Target, the TIGR00156 family protein from Enterobacteriaceae: MVSSVEQPGYVQGGFTGPAPTQTSVSQAKKQWDDAWVVLEGNIIRQVGHELYEFRDSSGTVYVDIDNKYWMGQTASPADKVHIEGEVDRDWDGIKIDVKNIRVMK
Starting binder, a 93-residue minibinder: MKKLSKAERERLERRLREVERLLEDYPRMRERFREDPEMRRAIEEELRRHPGESVPDVVRRVFRKFARREGKGRAFAKMMRKVMEKARKRAAQ

The two are predicted to dock like this:
Amino acid sequence: MVSSVEQPGYVQGGFTGPAPTQTSVSQAKKQWDDAWVVLEGNIIRQVGHELYEFRDSSGTVYVDIDNKYWMGQTASPADKVHIEGEVDRDWDGIKIDVKNIRVMK
Amino acid sequence: MKKLSKAERERLERRLREVERLLEDYPRMRERFREDPEMRRAIEEELRRHPGESVPDVVRRVFRKFARREGKGRAFAKMMRKVMEKARKRAAQ
């Protein structure tokens, strides 16, 4: 546990190289199958067991979020979420297979 | 049109509800099952003729046949592996 000293520019250790770039829903829909995408927006409704509709300023897309990835978090449609996962194009259409979700309260 | 006993009707209805649950996360498959009479009849017949076979296996067999007729067998096979895996996980919960 770090003491209460506050310094502008405090830097944590760890990897400092390039991070994945945030995408938009519209850009995610242009990616190839299995492409990794990073999105920020809102989950606006649940449409199946683990299927939701996700919206950002560029559009909407279905997202599949296995219950284990929720990690005890909850989100209302008003909560901004950060999601990362893979584009999944198959016979049933396009969706994002979400591998990480962080609700921003 | 076959006459079904009350017990056979009830079993068929239960298994059709299992089809709906299986397809909850697959909107196109679910719509096809609900709106395509040929698809629905094919599933109902296979469920009736094979009362001991699992619902996921019946759905896979029937949808595979329709997907191959449409030239989409490979895309269907990819998706169906995910469907079967999710179904197994739900059954273990």

The structures and binding effects described here are model predictions, not measurements, and experiments could show something different.

### Mutant 1: D25Q

The D25Q variant was built from the starting binder, which served as the first parent sequence. Toward the target, it was predicted to be by far the weaker binder. D25 sat in a binder loop, where its side chain hydrogen-bonded to the backbone of the target's H49 and E50 and packed against H49, E50 and L51. With glutamine, the model no longer gave a confident arrangement of the two chains. The change removed a negative charge lying close to the target's acidic E50 and D64, yet that brought no predicted benefit. The neutral amide was apparently no substitute for the carboxylate. D25 was kept.

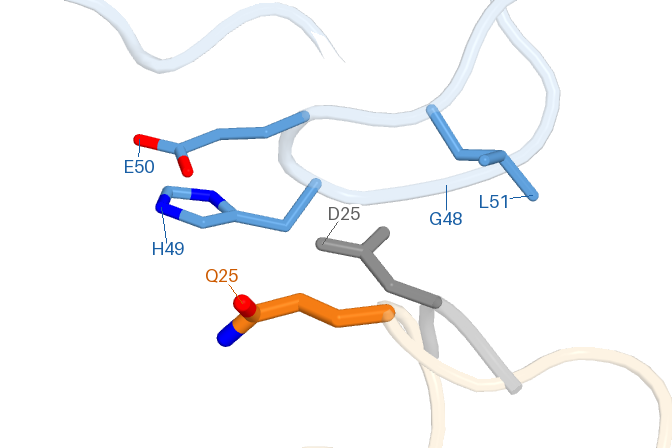
Close-up of D25Q laid onto the parent pose, with the old side chain in gray, the new one in orange and the target's G48, H49, E50 and L51 in blue. Dashes in these pictures mark polar contacts in a single prediction; some don't hold up in repeat predictions, and the text doesn't count them.

### Mutant 2: E46D

Our model suggested that E46D did not appreciably affect recognition of the target. E46 lay on the binder's third helix and had no steady contact with the target; nor did the aspartate that replaced it. The change shortened the side chain but kept its negative charge. Elsewhere, the binder's E24 no longer packed on the target's H49, a loss that came with no clear predicted penalty. A conservative change away from the interface would be expected to matter little. The parent sequence stayed as it was.

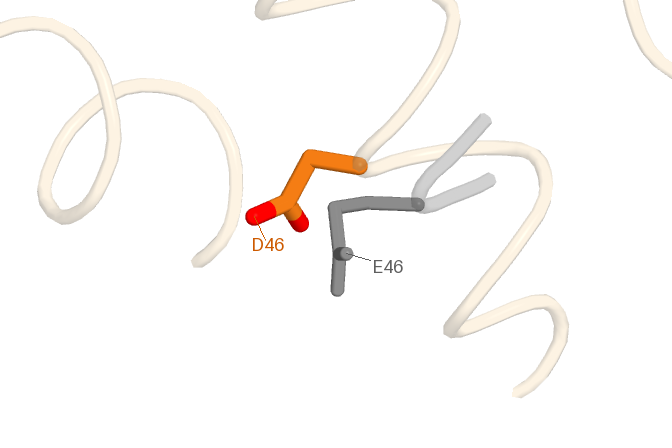
Close-up of E46D, with no target residue near enough to be drawn.

### Mutant 3: D25A

Our calculations indicated that D25A strongly disfavored complex formation with the target. This change returned to the binder loop residue whose side chain held the backbone of the target's H49 and E50. Alanine has only a methyl group there and cannot make those hydrogen bonds, and the predicted pose again lost its confidence. Removing the charge near the target's E50 and D64 did not compensate. Together with D25Q, this suggests that the aspartate's polar contacts outweighed the cost of its acidic neighbors. D25 remained in the parent sequence.

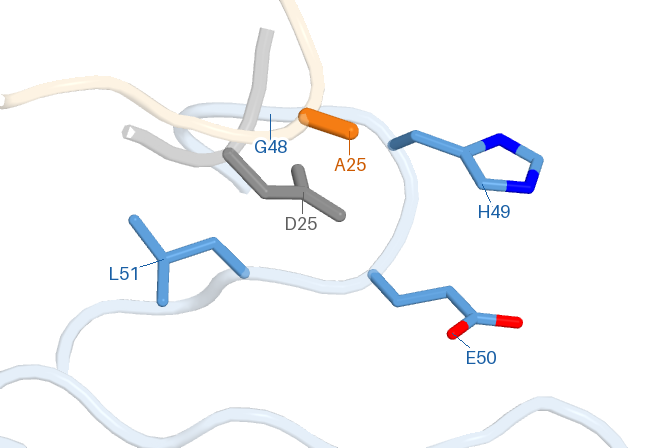
Close-up of D25A laid onto the parent pose, with the target's G48, H49, E50 and L51.

### Mutant 4: K78I

The complex between the target and the K78I variant was predicted to bind less tightly than that of the parent sequence. K78, on the binder's fifth helix, formed salt bridges with the target's D33 and D88, and its side chain also hydrogen-bonded to the backbone of R89. Isoleucine can do neither, and no reliable placement of the variant emerged. The likely reason is the loss of a positive charge facing an acidic patch, which a greasy side chain cannot satisfy. The lysine was retained.

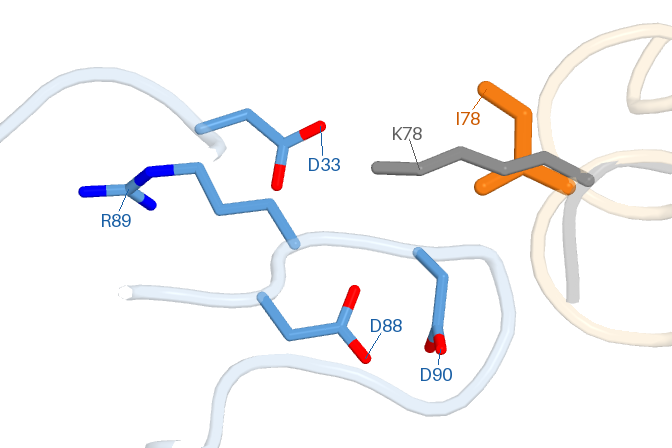
Close-up of K78I laid onto the parent pose, with the target's D33, D88, R89 and D90.

### Mutant 5: Y26S

The Y26S variant was built from the same parent sequence. Toward the target, it was predicted to be much the weaker binder. Y26 neighbored D25 in the binder loop and made only marginal contact with the target's D92 and K95. Serine is small and lacks the aromatic ring, and the modelled complex became uncertain. So slight a set of contacts does not explain so large an effect, though the loss of the ring's bulk may have contributed. Y26 was kept.

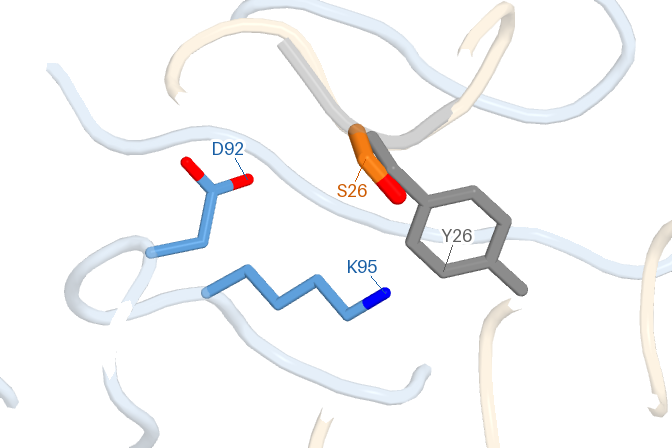
Close-up of Y26S, with the target's D92 and K95.

### Mutant 6: F63M

Our model suggested that F63M greatly enhanced recognition of the target. F63 was on the binder's fourth helix, packed against W91, a tryptophan in a target loop. Methionine packed there too, exchanging a rigid ring for a flexible, still hydrophobic chain. Other contacts shifted: the backbone of the binder's D25 now hydrogen-bonded to the target's K95, Y26 packed on D92, and R28 packed on Y62. Meanwhile K82 lost its salt bridge with D97, and R90 its packing on H49. The contact at position 63 was unchanged in kind, so it does not by itself account for the size of the gain. F63M was carried forward into the new parent sequence.

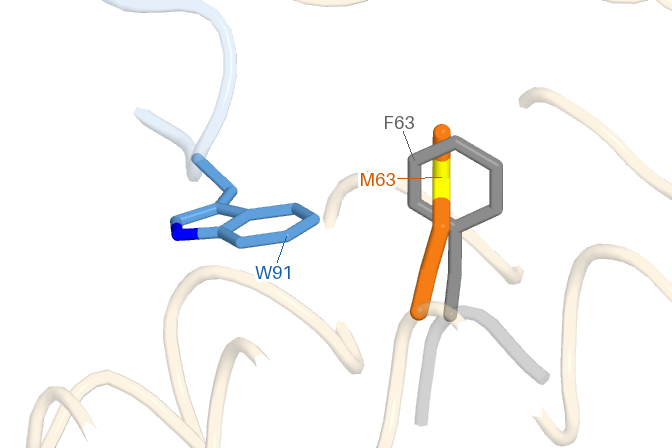
Close-up of F63M, with the target's W91.

### Mutant 7: Y26H

Our calculations indicated that Y26H was close to neutral toward complex formation with the target. In the new parent sequence, Y26 packed on the target's D92, and histidine kept that contact. Two salt bridges also appeared elsewhere, from the binder's K82 to the target's D97 and from K89 to E50, without a clear predicted gain. Histidine is smaller than tyrosine but still aromatic, which may be why it was tolerated where serine was not. The change was not carried forward.

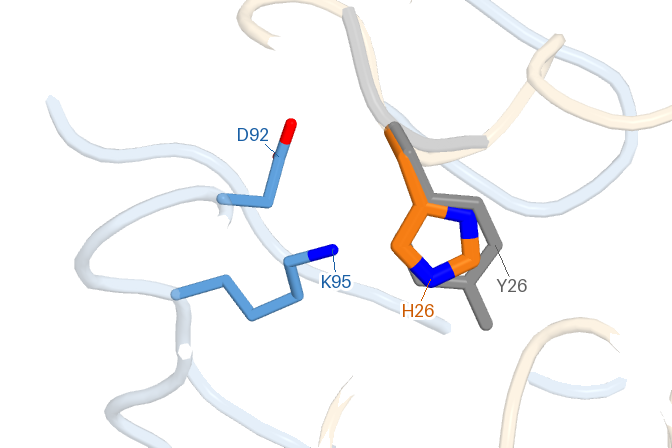
Close-up of Y26H, with the target's D92 and K95.

### Mutant 8: K82F

The complex between the target and the K82F variant was predicted to bind far less tightly than that of the parent sequence. K82, one of several lysines on the binder's fifth helix, formed a salt bridge with the target's D88. Phenylalanine only grazed that aspartate, and the backbone hydrogen bond from the binder's D25 to the target's K95 was also lost. An uncharged ring cannot answer an acidic residue as lysine does, which probably accounts for part of the drop. K82 was kept.

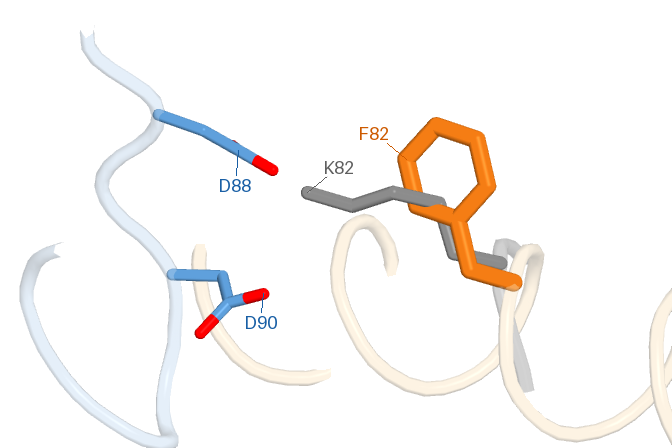
Close-up of K82F, with the target's D88 and D90.

### Mutant 9: K89N

The K89N variant was built from the parent sequence carrying F63M. Toward the target, it was predicted to be neither clearly stronger nor clearly weaker. K89, near the end of the fifth helix, made a salt bridge with the target's D66. Asparagine, shorter and uncharged, had no steady contact with the target, while the binder's K82 gained a salt bridge with D97. That new pairing may have offset the lost one. Either way, this lysine appeared less critical than K78 or K82. The parent sequence was unchanged.

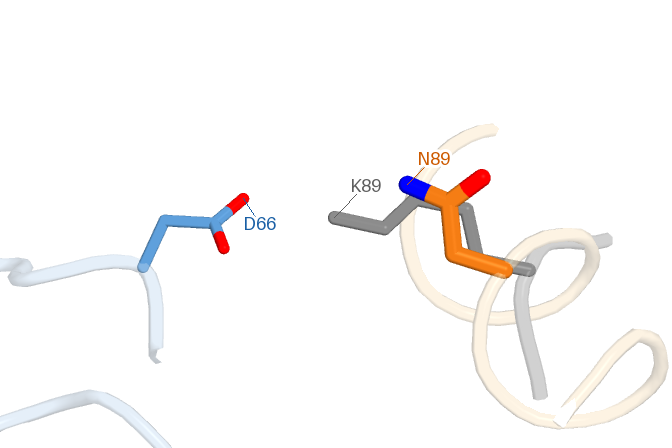
Close-up of K89N, with the target's D66.

### Mutant 10: M29I

Our model suggested that M29I enhanced recognition of the target. M29 stood on the binder's second helix, packed against the target's W91 and D92, with its backbone hydrogen-bonded to D92. Isoleucine preserved all of these contacts. The listed interactions therefore do not explain the improvement, although a more compact hydrophobic side chain may have suited the site better than the long methionine. M29I joined F63M in the parent sequence.

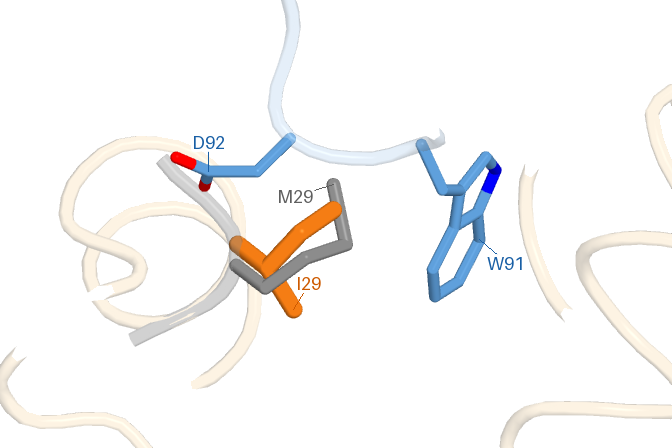
Close-up of M29I, with the target's W91 and D92.

### Mutant 11: I29F

Our calculations indicated that I29F strongly disfavored complex formation with the target. Phenylalanine still packed on the target's W91 and D92, and the backbone hydrogen bond to D92 survived. The losses lay elsewhere: the binder's E70 gave up its hydrogen bond to W91, and K82 its salt bridge with D90. The larger ring may have fitted poorly and disturbed its surroundings. Hydrophobic character alone was evidently not enough at this position. I29 was kept.

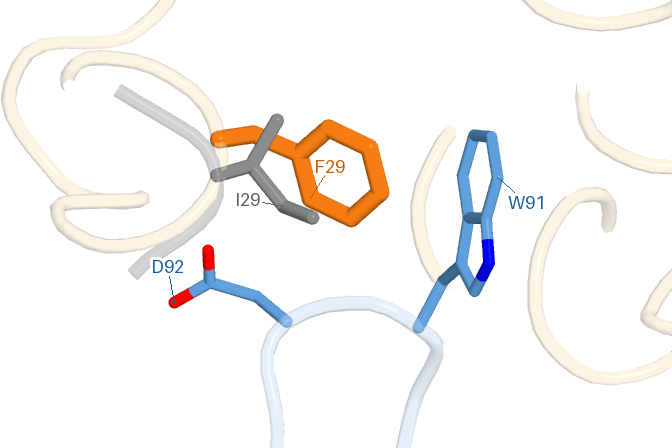
Close-up of I29F, with the target's W91 and D92.

### Mutant 12: Y26F

The complex between the target and the Y26F variant was predicted to bind more tightly than that of the parent sequence. Phenylalanine is tyrosine without its hydroxyl, and it kept the packing on the target's D92. The binder's K82 now also packed on D90, while R28 lost a salt bridge with D92. The hydroxyl was apparently dispensable, and the ring the useful part, in keeping with the results for serine and histidine. Y26F was carried forward beside F63M and M29I.

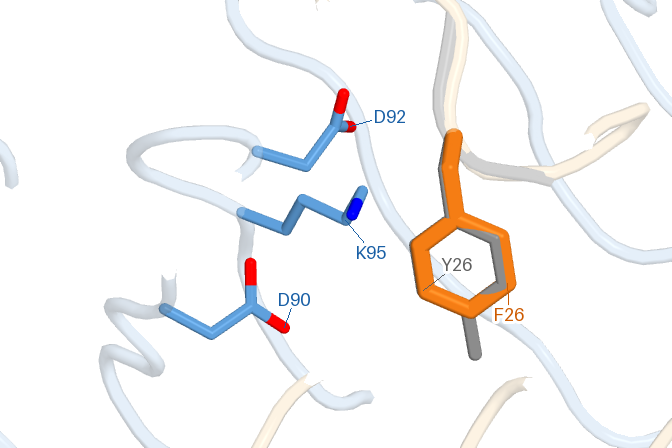
Close-up of Y26F, with the target's D90, D92 and K95.

### Mutant 13: M63F

The M63F variant restored the original residue at position 63 within the updated parent sequence. Toward the target, it was predicted to be neither clearly stronger nor clearly weaker. Both side chains packed on the target's W91. The opposite change had brought a large predicted gain earlier, when positions 26 and 29 still held tyrosine and methionine. The value of methionine therefore seemed to depend on its surroundings, though the contacts do not show how. M63 stayed.

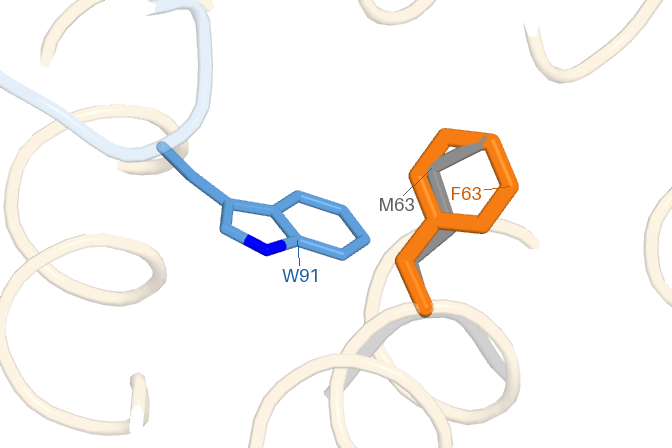
Close-up of M63F, with the target's W91.

### Mutant 14: R32F

Our model suggested that R32F hindered recognition of the target. R32, on the second helix, had only a fleeting contact with the target's W91, whereas phenylalanine packed on it. More aromatic contact thus came with a poorer prediction. The change also removed a positive charge, which may have mattered beside a target surface rich in acidic residues, but the contacts do not settle the question. R32 was retained.

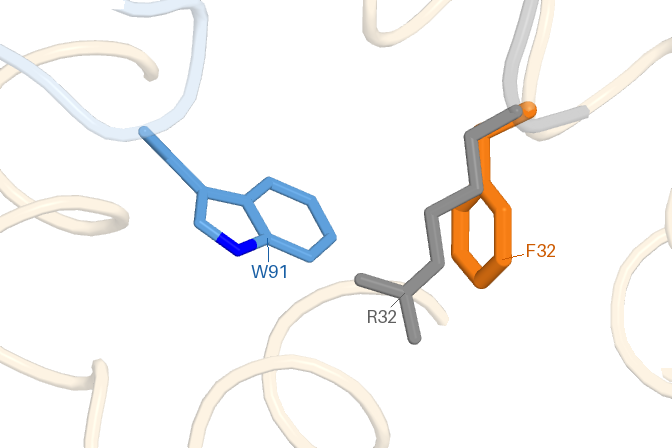
Close-up of R32F, with the target's W91.

### Mutant 15: M63R

Our calculations indicated that M63R strongly disfavored complex formation with the target. Methionine had packed on the target's W91; with arginine, the model lost a dependable pose. A long, charged side chain was probably a poor replacement for a hydrophobic one against the tryptophan. Methionine and phenylalanine, both uncharged and hydrophobic, had each been accepted here. M63 was kept.

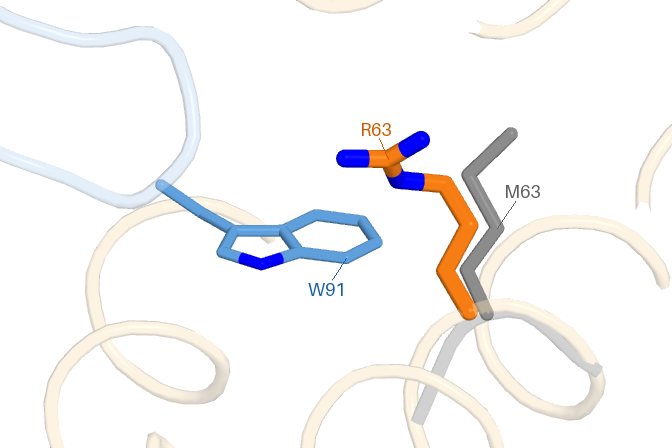
Close-up of M63R laid onto the parent pose, with the target's W91.

### Mutant 16: A75V

The complex between the target and the A75V variant was predicted to bind about as tightly as that of the parent sequence. A75, on the fifth helix, packed on the target's D90 and W91 and shared a backbone-to-backbone hydrogen bond with W91. Valine kept all of this. The binder's D25 gained a backbone hydrogen bond to K95, and M79 lost its packing on D92. The modest added bulk was apparently tolerated without being useful. A75 remained.

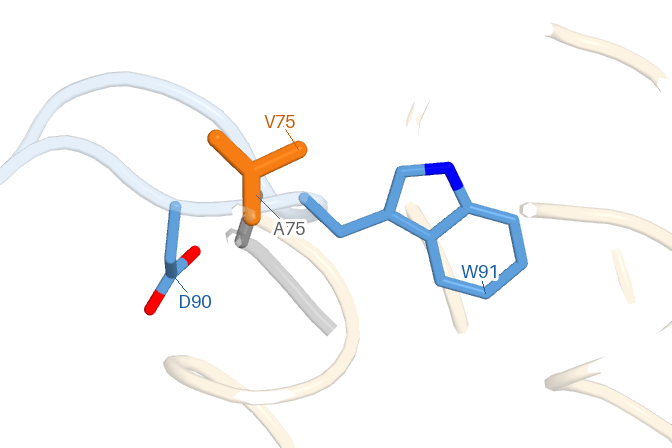
Close-up of A75V, with the target's D90 and W91.

### Mutant 17: F66Y

The F66Y variant was built from the parent sequence with F26, I29 and M63. Toward the target, it was predicted to be roughly its equal. F66, on the fourth helix, packed on the target's W91, and tyrosine did the same. The added hydroxyl brought no new contact, so the shared aromatic ring probably explains the similar result. F66 was kept.

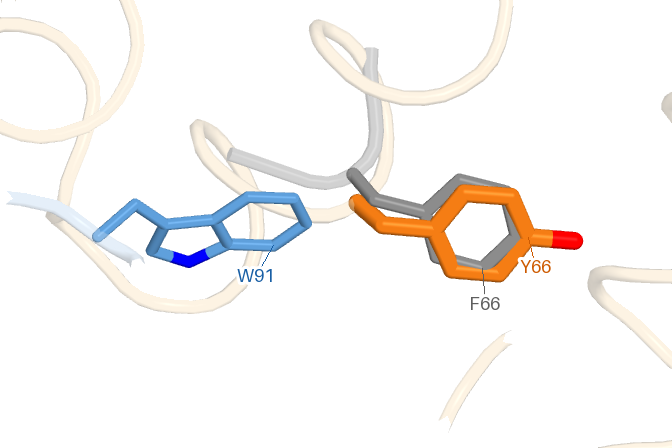
Close-up of F66Y, with the target's W91.

### Mutant 18: E70I

Our model suggested that E70I hindered recognition of the target. E70, at the fourth helix, hydrogen-bonded through its side chain to the target's W91. Isoleucine cannot, and it scarcely touched the tryptophan. The binder's F66 also lost its packing on W91, while the backbone of D25 gained a hydrogen bond to K95. The missing polar contact is the likeliest reason for the decline. E70 was retained.

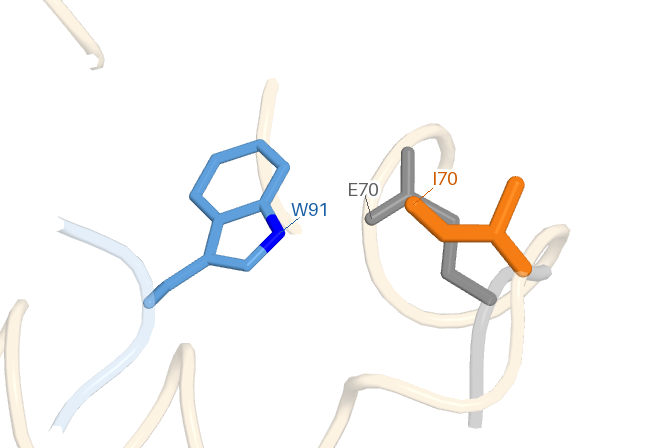
Close-up of E70I, with the target's W91.

### Mutant 19: E70L

Our calculations indicated that E70L strongly disfavored complex formation with the target. Leucine packed on the target's W91, and the residue's backbone hydrogen-bonded to it, but the glutamate side chain's own hydrogen bond was gone. Around it, the binder's E24, D25 and R28 gained hydrogen bonds to the backbone of H49, L51 and W91, while R28 gave up its packing on Y62 and its hydrogen bonds to the backbone of D92 and I94. As with isoleucine, a hydrophobic side chain seemed unable to replace the polar one. E70 was kept.

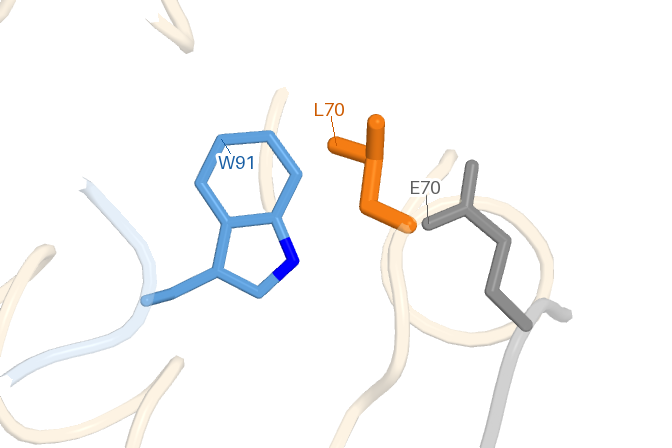
Close-up of E70L, with the parent binder laid onto the new pose and the target's W91 shown.

### The final sequence

The best design was the parent sequence carrying Y26F, M29I and F63M, predicted to bind far better than the starting binder.

Final binder: MKKLSKAERERLERRLREVERLLEDFPRIRERFREDPEMRRAIEEELRRHPGESVPDVVRRVMRKFARREGKGRAFAKMMRKVMEKARKRAAQ

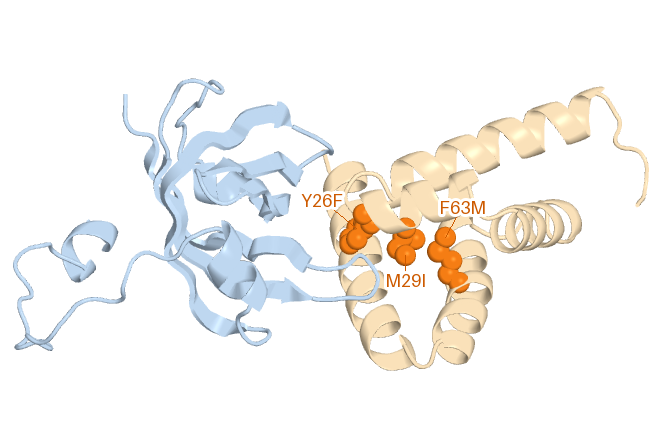
The whole final complex, with the target in pale blue, the binder in pale orange and the side chains that differ from the start as orange spheres.

### What this target wants from a binder

The predictions favor a binder that surrounds the target's W91 with hydrophobic side chains while meeting its acidic residues with lysines. Around W91, position 29 favored isoleucine over methionine, and phenylalanine was poorly accepted. Position 63 needed an uncharged hydrophobic residue: methionine and phenylalanine were about equal in the final setting, despite methionine's large earlier advantage, and arginine was unsuitable. Position 66 accepted either phenylalanine or tyrosine, and position 75 a small residue, alanine or valine. Position 70 favored glutamate, whose side chain hydrogen-bonded to W91; isoleucine and leucine are best avoided.

On the fifth helix, lysine was favored at positions 78 and 82, facing the target's D33, D88 and D90, and hydrophobic replacements there are best avoided. K86, which paired with E50 and D64, was never varied, so its importance is only inferred. K89 looked more replaceable.

In the loop, aspartate at position 25 was favored for its hold on the backbone of H49 and E50, and neither glutamine nor alanine replaced it. Position 26 favored an aromatic residue, phenylalanine most of all, over serine. More contact with W91 was not always better, as R32F and E70L showed: the predictions favor matching each position's chemistry over simply adding hydrophobic surface.